# Nanobody substitutions against a DUF3006 domain-containing protein

The target was a DUF3006 domain-containing protein from Eubacteriales: MKKVIIDRFEGDFAVCEDEDRKIINIEKSRLPKDAKEGTVLIIMGDKEDDIKVDYAETEARKSRIKRMMDSLFN

The starting binder was this nanobody, numbered sequentially like the target: EVQLVESGGGLVQPGGSLTLSCAASGSTSTFFYMAWYRQAPGKKRELVAGILLFGYARYADSVKGRFTISRDNAKNSVYLQMNSLRAEDTAVYYCAVSEGPDLRALHWGQGTLVTVSS

In silico complex, binder last:
């Protein structure tokens, strides 16, 4: 079980970053339909349905960034 | 190297509208954070509006309800729709972007002048 964050999309691939900040490319066809930039993915294996969205961690990261941004505006 | 090109500035009457645009190049990544700052003569540069990769946007109190920030991730571009313009909105407007989640590590554009005058 491995977590990655989608950094961006290039052609047919999502360019993702793992926990060690290593780049991993994942084919778009393997992704959940609601995956987009900033989505945290859980990779459980090599097969088509083995990638899921970590909704809890995705929202936790969004909340942290929103608080940081809010602090810029006072 | 990240390069930012602002456009859309000009002279407008009070109550008028302008749309500012900023196109970013020199990075293969979609920018995590994009923002507009402004600097009026004799004043410090101030944050006007910011928008995150996910669409979450914030505004300075002085522009809330009048300005709208938006972004087009496919074009690496950010926009500022300015409505109900006032004389105090006169300033050089700067585009700024952050490549990662450190929202203080900004790349800056050269600025575009907005003048609101009767």
């Amino acid at each position: 079980m491995k977590k990655v964050i989608i950094d961006r999309f290039e052609g047919d691939f999502a360019v993702c970053e793992d926990e060690d900040r290593k780049i991993i490319n994942i084919e778009k066809s393997r992704l959940p339909k609601d995956a987009k930039e900033g989505t945290v993915l859980i990779i459980m294996g090599d097969k088509e349905d083995d990638i899921k969205v970590d909704y809890a961690e995705t929202e936790a990261r969004k909340s942290r960034i929103k608080r940081m941004m809010d602090s810029l505006f006072n | 190297e990240v390069q930012l090109v602002e456009s859309g500035g000009g002279l407008v009457q009070p109550g008028g509208s302008l749309t500012l645009s900023c196109a970013a190049s020199g990075s293969t990544s979609t920018f995590f954070y994009m923002a507009w700052y402004r600097q009026a003569p004799g004043k410090k540069r101030e944050l006007v509006a910011g928008i995150l990769l996910f669409g979450y946007a914030r505004y300075a109190d002085s522009v809330k309800g009048r300005f709208t920030i938006s972004r087009d991730n496919a074009k690496n571009s950010v926009y500022l729709q300015m409505n109900s313009l006032r004389a105090e909105d006169t300033a050089v407007y700067y585009c700024a972007v952050s490549e990662g989640p450190d929202l203080r590590a900004l790349h800056w554009g050269q600025g575009t002048l907005v003048t609101v005058s009767s």

None of these binders was made or assayed, so all structures and effects on binding are predictions.

## The binder's loops against the helical face and strands

The first mutant carried F32I in CDR1, where the phenylalanine had rested against I65 on the target's helical face. Predicted affinity rose, and the mutant became the baseline, the design on which further substitutions were made and judged. I32 met the same target residue, so the gain probably came from shape: a compact, branched side chain may have fitted against I65 more comfortably than a flat ring.

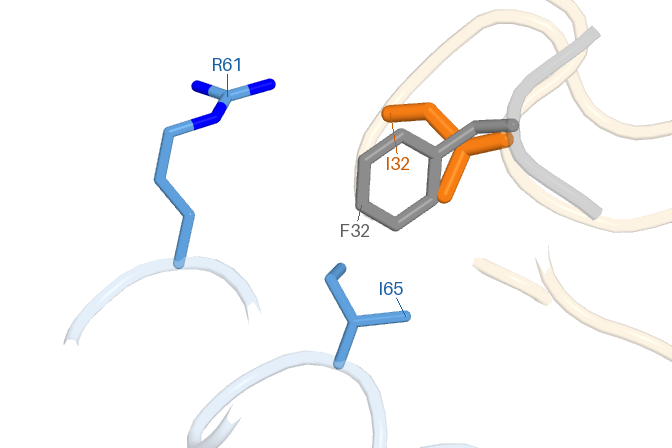
F32I near target R61 and I65, with the old binder laid onto the new pose, the old side chain gray, the new one orange and target residues blue. Here and below, any dashes link polar atoms that lie close in one sampled model; the text counts only contacts that most of the models share.

In CDR2, F54Q replaced a ring that lay against target K62 and K66. The substitution was predicted to be harmless but no improvement, and the baseline kept F54. Glutamine found no lasting partner, and binder L103 lost its contact with target L72. The contacts did not explain why these losses were tolerated.

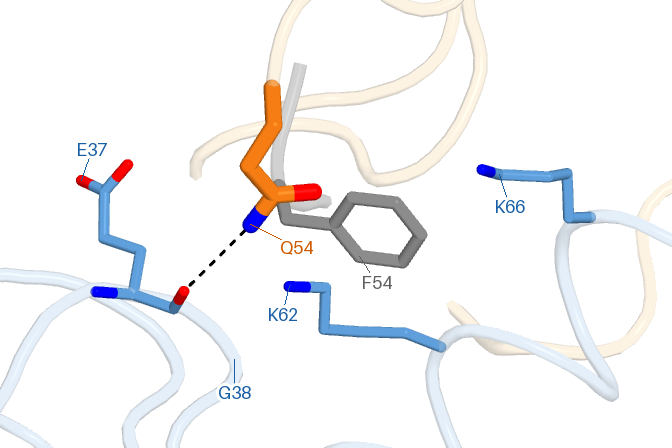
F54Q with target E37, G38, K62 and K66.

The next mutant combined S29T and T30S in CDR1, facing the target's strands. S29 had grazed target D7, E17 and R21, while T30 had leaned on D7 and hydrogen-bonded to E17. Predicted affinity hardly moved, and neither substitution was kept. T29 now lay against D7, and S30 formed backbone and side-chain hydrogen bonds with it. These small hydroxyl-bearing residues may simply have traded comparable interactions.

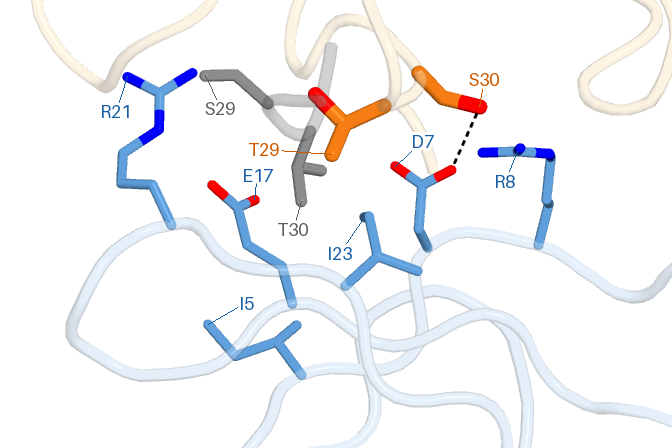
S29T and T30S with target I5, D7, R8, E17, R21 and I23.

R58S shortened a CDR2 arginine that lay along target M69 and F73 and formed a salt bridge with D70. This was expected neither to help nor to hurt, so R58 stayed. Serine still touched F73 and made a hydrogen bond to D70, which may have compensated for the missing salt bridge.

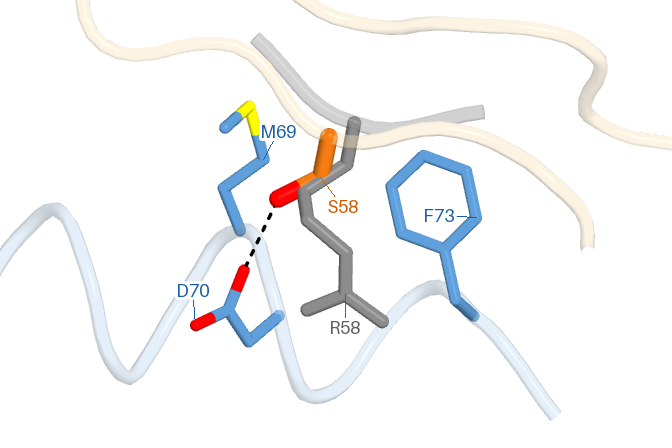
R58S with target M69, D70 and F73.

In CDR3, R104I replaced an arginine that only brushed target L72. Predicted affinity was about the same, and the baseline stood. Isoleucine made no persistent contact, suggesting that the position was too peripheral for a hydrophobic side chain to gain anything from the nearby leucine.

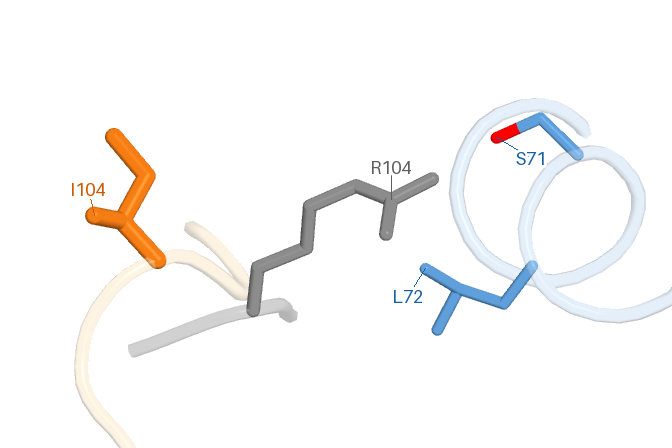
R104I with target S71 and L72.

Y56R and Y59F were made together in CDR2. Y56 had lain across target K66, M69 and D70 and hydrogen-bonded to D70, whereas Y59 scarcely reached target F73. The pair was predicted to be harmful and was dropped. R56 still touched K66, but this brought like charges close together; F59 remained marginal, and binder T30 gained a backbone hydrogen bond to target D7. Repulsion and the lost Y56 contacts were the likely causes, although this mutant did not separate the substitutions.

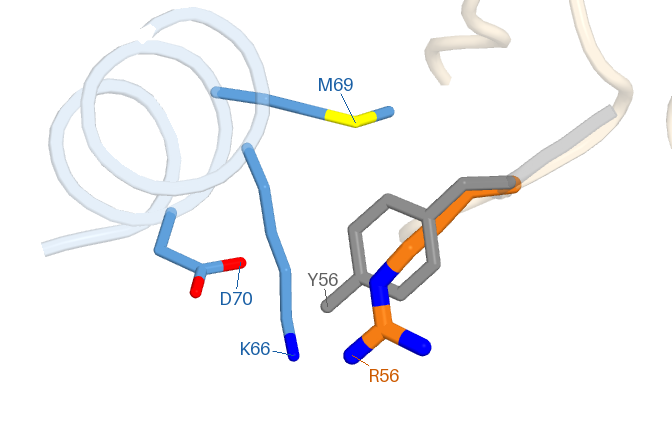
Y56R with target K66, M69 and D70.

## CDR1 and a neighboring position in CDR3

T28N altered a residue in light contact with target E17, R21 and I23. The mutant was expected to bind about as well as the baseline and was not carried forward. N28 made a backbone hydrogen bond to target R8, which apparently offered no net advantage over the glancing contacts it replaced.

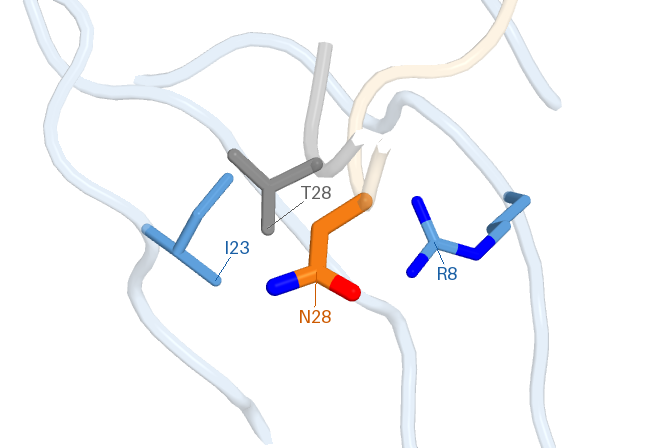
T28N with target R8 and I23, the old binder laid onto the new pose.

One position along, S29F put an aromatic ring where serine had only skimmed target D7, E17 and R21. Predicted affinity was higher, and F29 joined I32 in the baseline. The ring settled against target D7, E17, R21, K22 and I23, and binder T30 gained a backbone hydrogen bond to D7. Most of these target residues are charged, but their side chains also contain nonpolar methylene groups. Phenylalanine probably covered a surface of this kind that serine and threonine were too small to span.

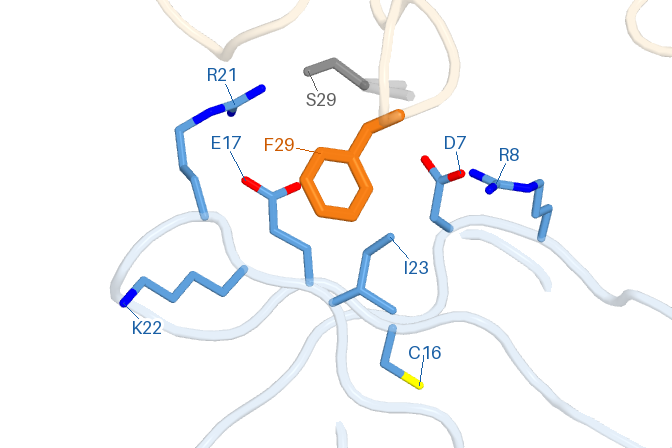
S29F with target D7, R8, C16, E17, R21, K22 and I23, the old binder laid onto the new pose.

Another mutant paired Y33V in CDR1 with G100T in CDR3. Y33 had pressed against target M69 and L72, and G100 had just reached target R21. Together the substitutions were predicted to be helpful, and both entered the baseline. V33 only grazed M69, and T100 had no stable partner. Elsewhere, binder R58 gained packing against target D70 and binder P101 against target I65, while binder T30 lost a hydrogen bond to target D7 and binder L103 left target M69. The loops may have settled into a better overall fit, but neither substitution could be credited alone.

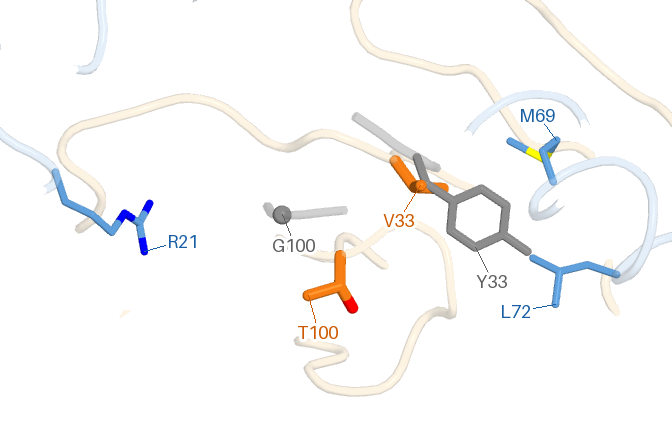
Y33V and G100T with target R21, M69 and L72.

F29N exchanged the ring covering target D7, E17, R21, K22 and I23 for a small amide. Predicted affinity fell sharply, and F29 was retained. Asparagine made only faint contact with target R8 and E17. Binder T30 also lost its backbone hydrogen bond to target D7, and the binder's framework residue N73 parted from target E37. This supported the inference that broad coverage mattered more here than polarity.

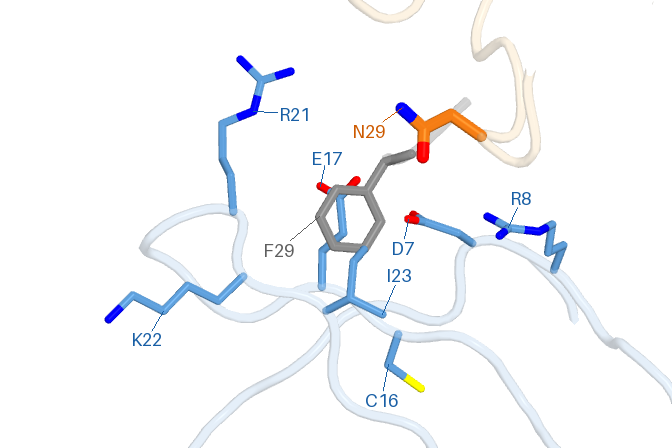
F29N with target D7, R8, C16, E17, R21, K22 and I23.

## CDR2 around target M69 and D70

G50N added a side chain where glycine had made slight contact with target M69 and F73. The mutant was expected to be a much weaker binder and was set aside. N50 packed against both residues, but binder Y56 lost its packing against target D70. A polar amide wedged against hydrophobic side chains may have been costly to bury and may have displaced its neighbors. Added contact need not mean a better fit.

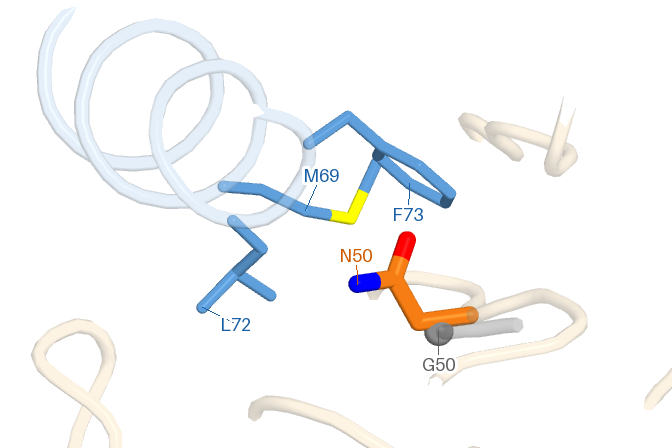
G50N with target M69, L72 and F73.

Y56N shortened the tyrosine that spanned target K66, M69 and D70 and hydrogen-bonded to D70. Predicted affinity was far lower, so Y56 remained. Asparagine barely reached M69, and its CDR2 neighbors lost packing too: L53 against target E37, F54 against target K66 and R58 against target D70. New contacts from binder T30 to target D7 and binder F54 to target G38 did not make up the difference. The tyrosine probably helped seat the whole loop.

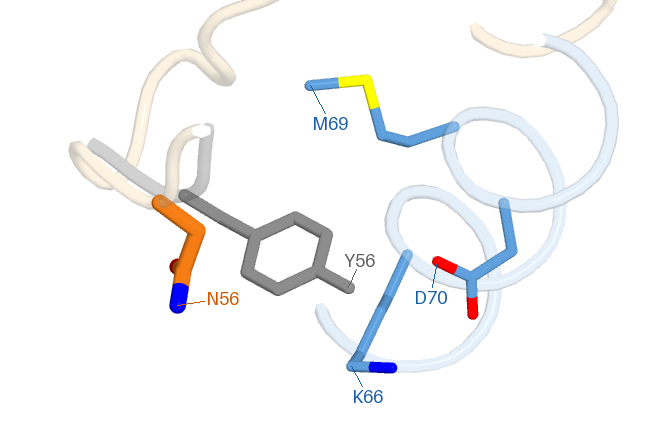
Y56N with target K66, M69 and D70.

Y56R was then made alone, placing a positive charge where the tyrosine met target K66, M69 and D70. It was expected to hurt severely and was rejected. The mutant could not be placed reliably on the target, so its contacts could not be read. Repulsion from K66, suggested by the earlier double mutant, remained a plausible contributor alongside loss of the ring.

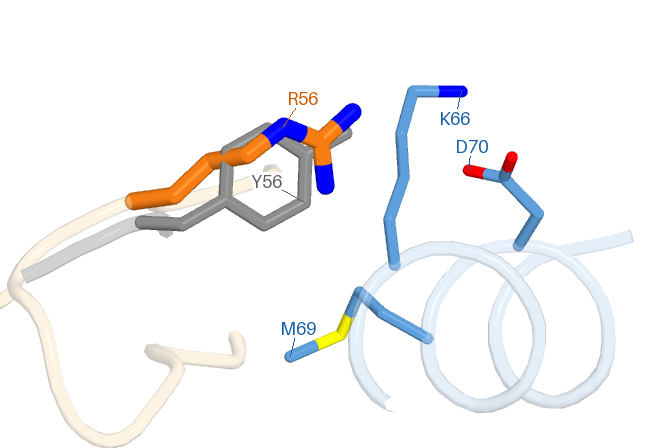
Y56R with target K66, M69 and D70.

R58M put an uncharged chain in place of the arginine that contacted target M69, D70 and F73 and paired with the charge of D70. Predicted affinity dropped steeply, and the baseline kept R58. Methionine touched the same residues without the salt bridge, and binder Y56 lost contact with M69. Serine, tolerated on an earlier baseline, had hydrogen-bonded to D70, so both results suggested that this carboxylate needed a polar partner.

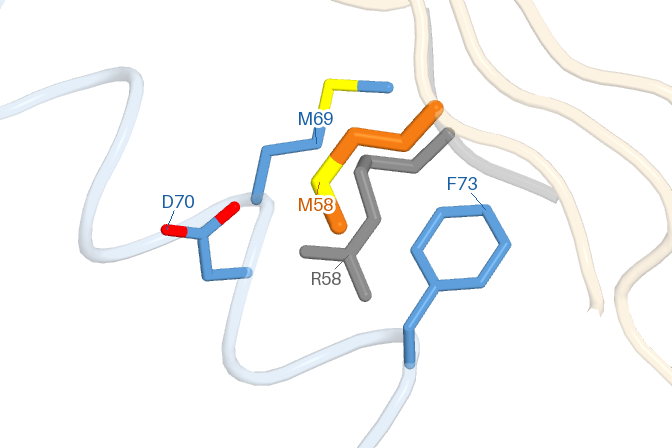
R58M with target M69, D70 and F73.

## Strand contacts and the lysines of the helical face

T30S removed a methyl group from the CDR1 threonine that sat against target D7 and made a backbone hydrogen bond to it. The substitution was predicted to be harmful and was not kept. Serine preserved that bond and added another to D7 but lost the packing, so the methyl group may have contributed to the fit. T30S had been neutral alongside S29T, perhaps because T29 then supplied the packing against D7.

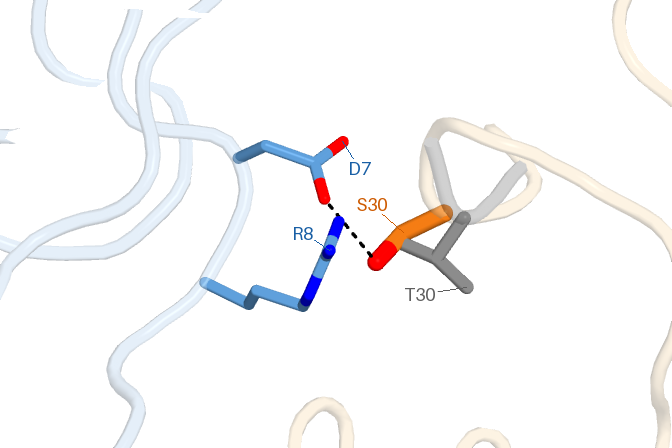
T30S with target D7 and R8.

F54L substituted a smaller hydrophobic residue for the CDR2 ring lying on target K62 and K66. Predicted affinity was much lower, and F54 stayed. No dependable model of the complex emerged to explain the loss. Since glutamine had been tolerated here earlier, the ring may have become important only after the baseline changed.

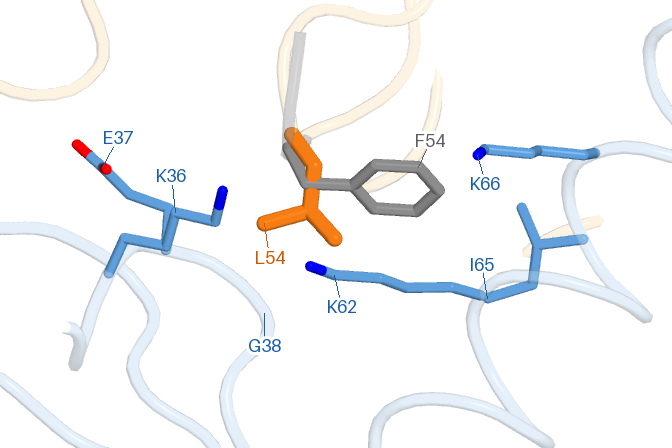
F54L with target K36, E37, G38, K62, I65 and K66, the mutant laid onto the earlier design's pose.

F54L was also combined with L103T in CDR3, altering the residues that touched target K62 and K66 and target L72, respectively. This mutant was expected to be a far weaker binder and was discarded. Its position on the target was again uncertain. Because F54L alone had caused a large predicted loss, the effect of L103T could not be judged.

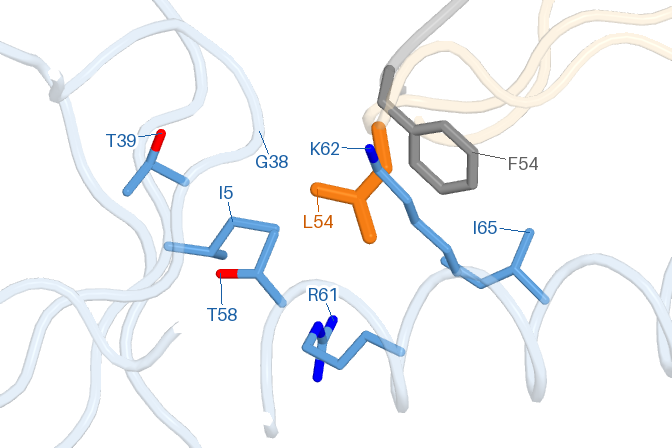
F54L with target I5, G38, T39, T58, R61, K62 and I65.

T28E and F54N came together in the next mutant. In the baseline, T28 touched target I23 and made a backbone hydrogen bond to target R8, while F54 rested on target K62 and K66. Predicted affinity fell a long way, and neither substitution was adopted. E28 kept the threonine's contacts and binder T30 gained packing against R8, but N54 only brushed K62. Loss of the ring was the likelier cause, though a cost from the glutamate could not be excluded.

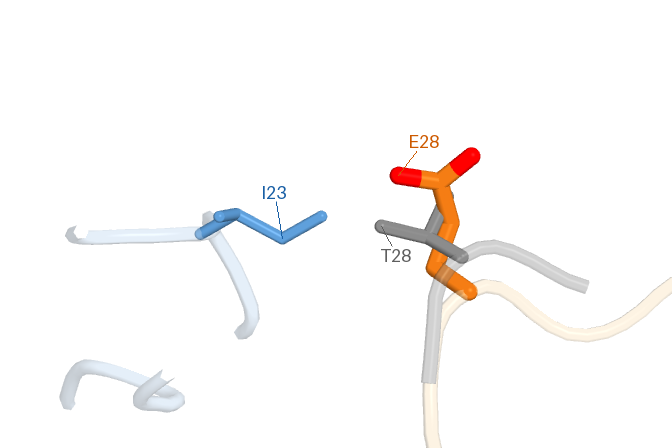
T28E with target I23.

Y56K introduced lysine where tyrosine had covered target K66, M69 and D70 and hydrogen-bonded to D70. It was predicted to be very harmful, and the baseline was unchanged. No reliable bound arrangement was found. Like arginine, lysine may have been repelled by K66 while failing to replace the ring's packing.

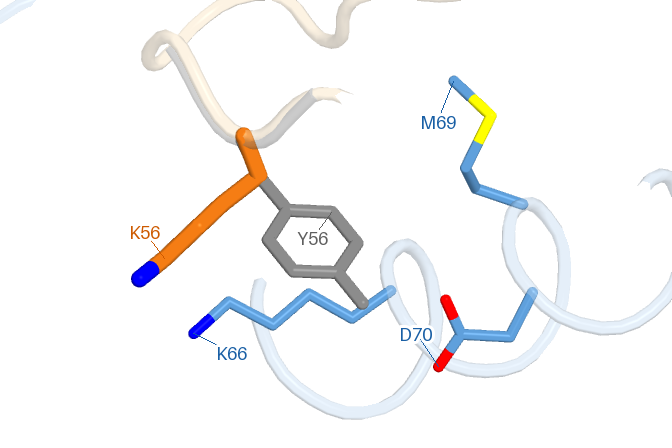
Y56K with target K66, M69 and D70, the mutant laid onto the earlier design's pose.

## The interface as a whole

The best design carried S29F, F32I, Y33V and G100T. Its interface was modelled with confidence, and its predicted affinity was far higher than that of the starting binder.

Its sequence was: EVQLVESGGGLVQPGGSLTLSCAASGSTFTFIVMAWYRQAPGKKRELVAGILLFGYARYADSVKGRFTISRDNAKNSVYLQMNSLRAEDTAVYYCAVSETPDLRALHWGQGTLVTVSS

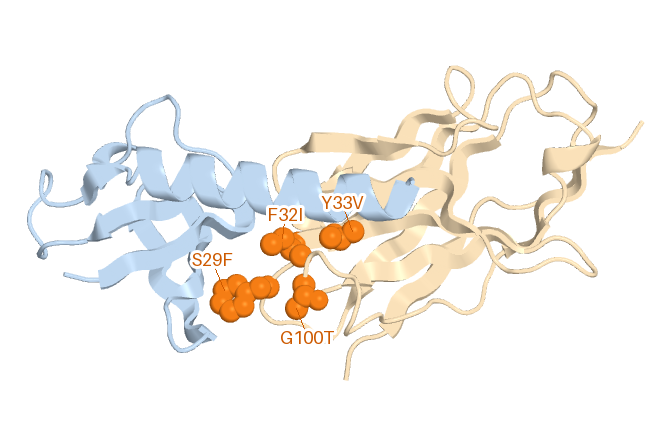
The final complex, with the target pale blue, the binder pale orange and side chains that differ from the start as orange spheres.

The predictions favored a binder that engaged both the strands and the helical face of this target. On the strands, they favored a large ring at binder position 29, spread over target D7, E17 and R21 to I23. Flanking it, T28 and T30 made backbone hydrogen bonds to target R8 and D7, with threonine preferred to serine at position 30.

On the helical face, they favored isoleucine over phenylalanine at binder position 32, tyrosine at 56 for both packing and hydrogen bonding, and a polar partner for target D70 at 58. Phenylalanine was preferred at 54 in the final background, and V33 and T100 were supported only as a pair. Binder L47, L52, P101 and L103 covered the target's hydrophobic I65, M68, M69, L72 and F73, although none was varied alone.

The predictions argued against a small polar residue at binder position 29, asparagine in place of G50, a short amide or positive charge at 56, and a nonpolar replacement for R58. Even among charged target residues, they often favored a well-fitted ring over a polar side chain.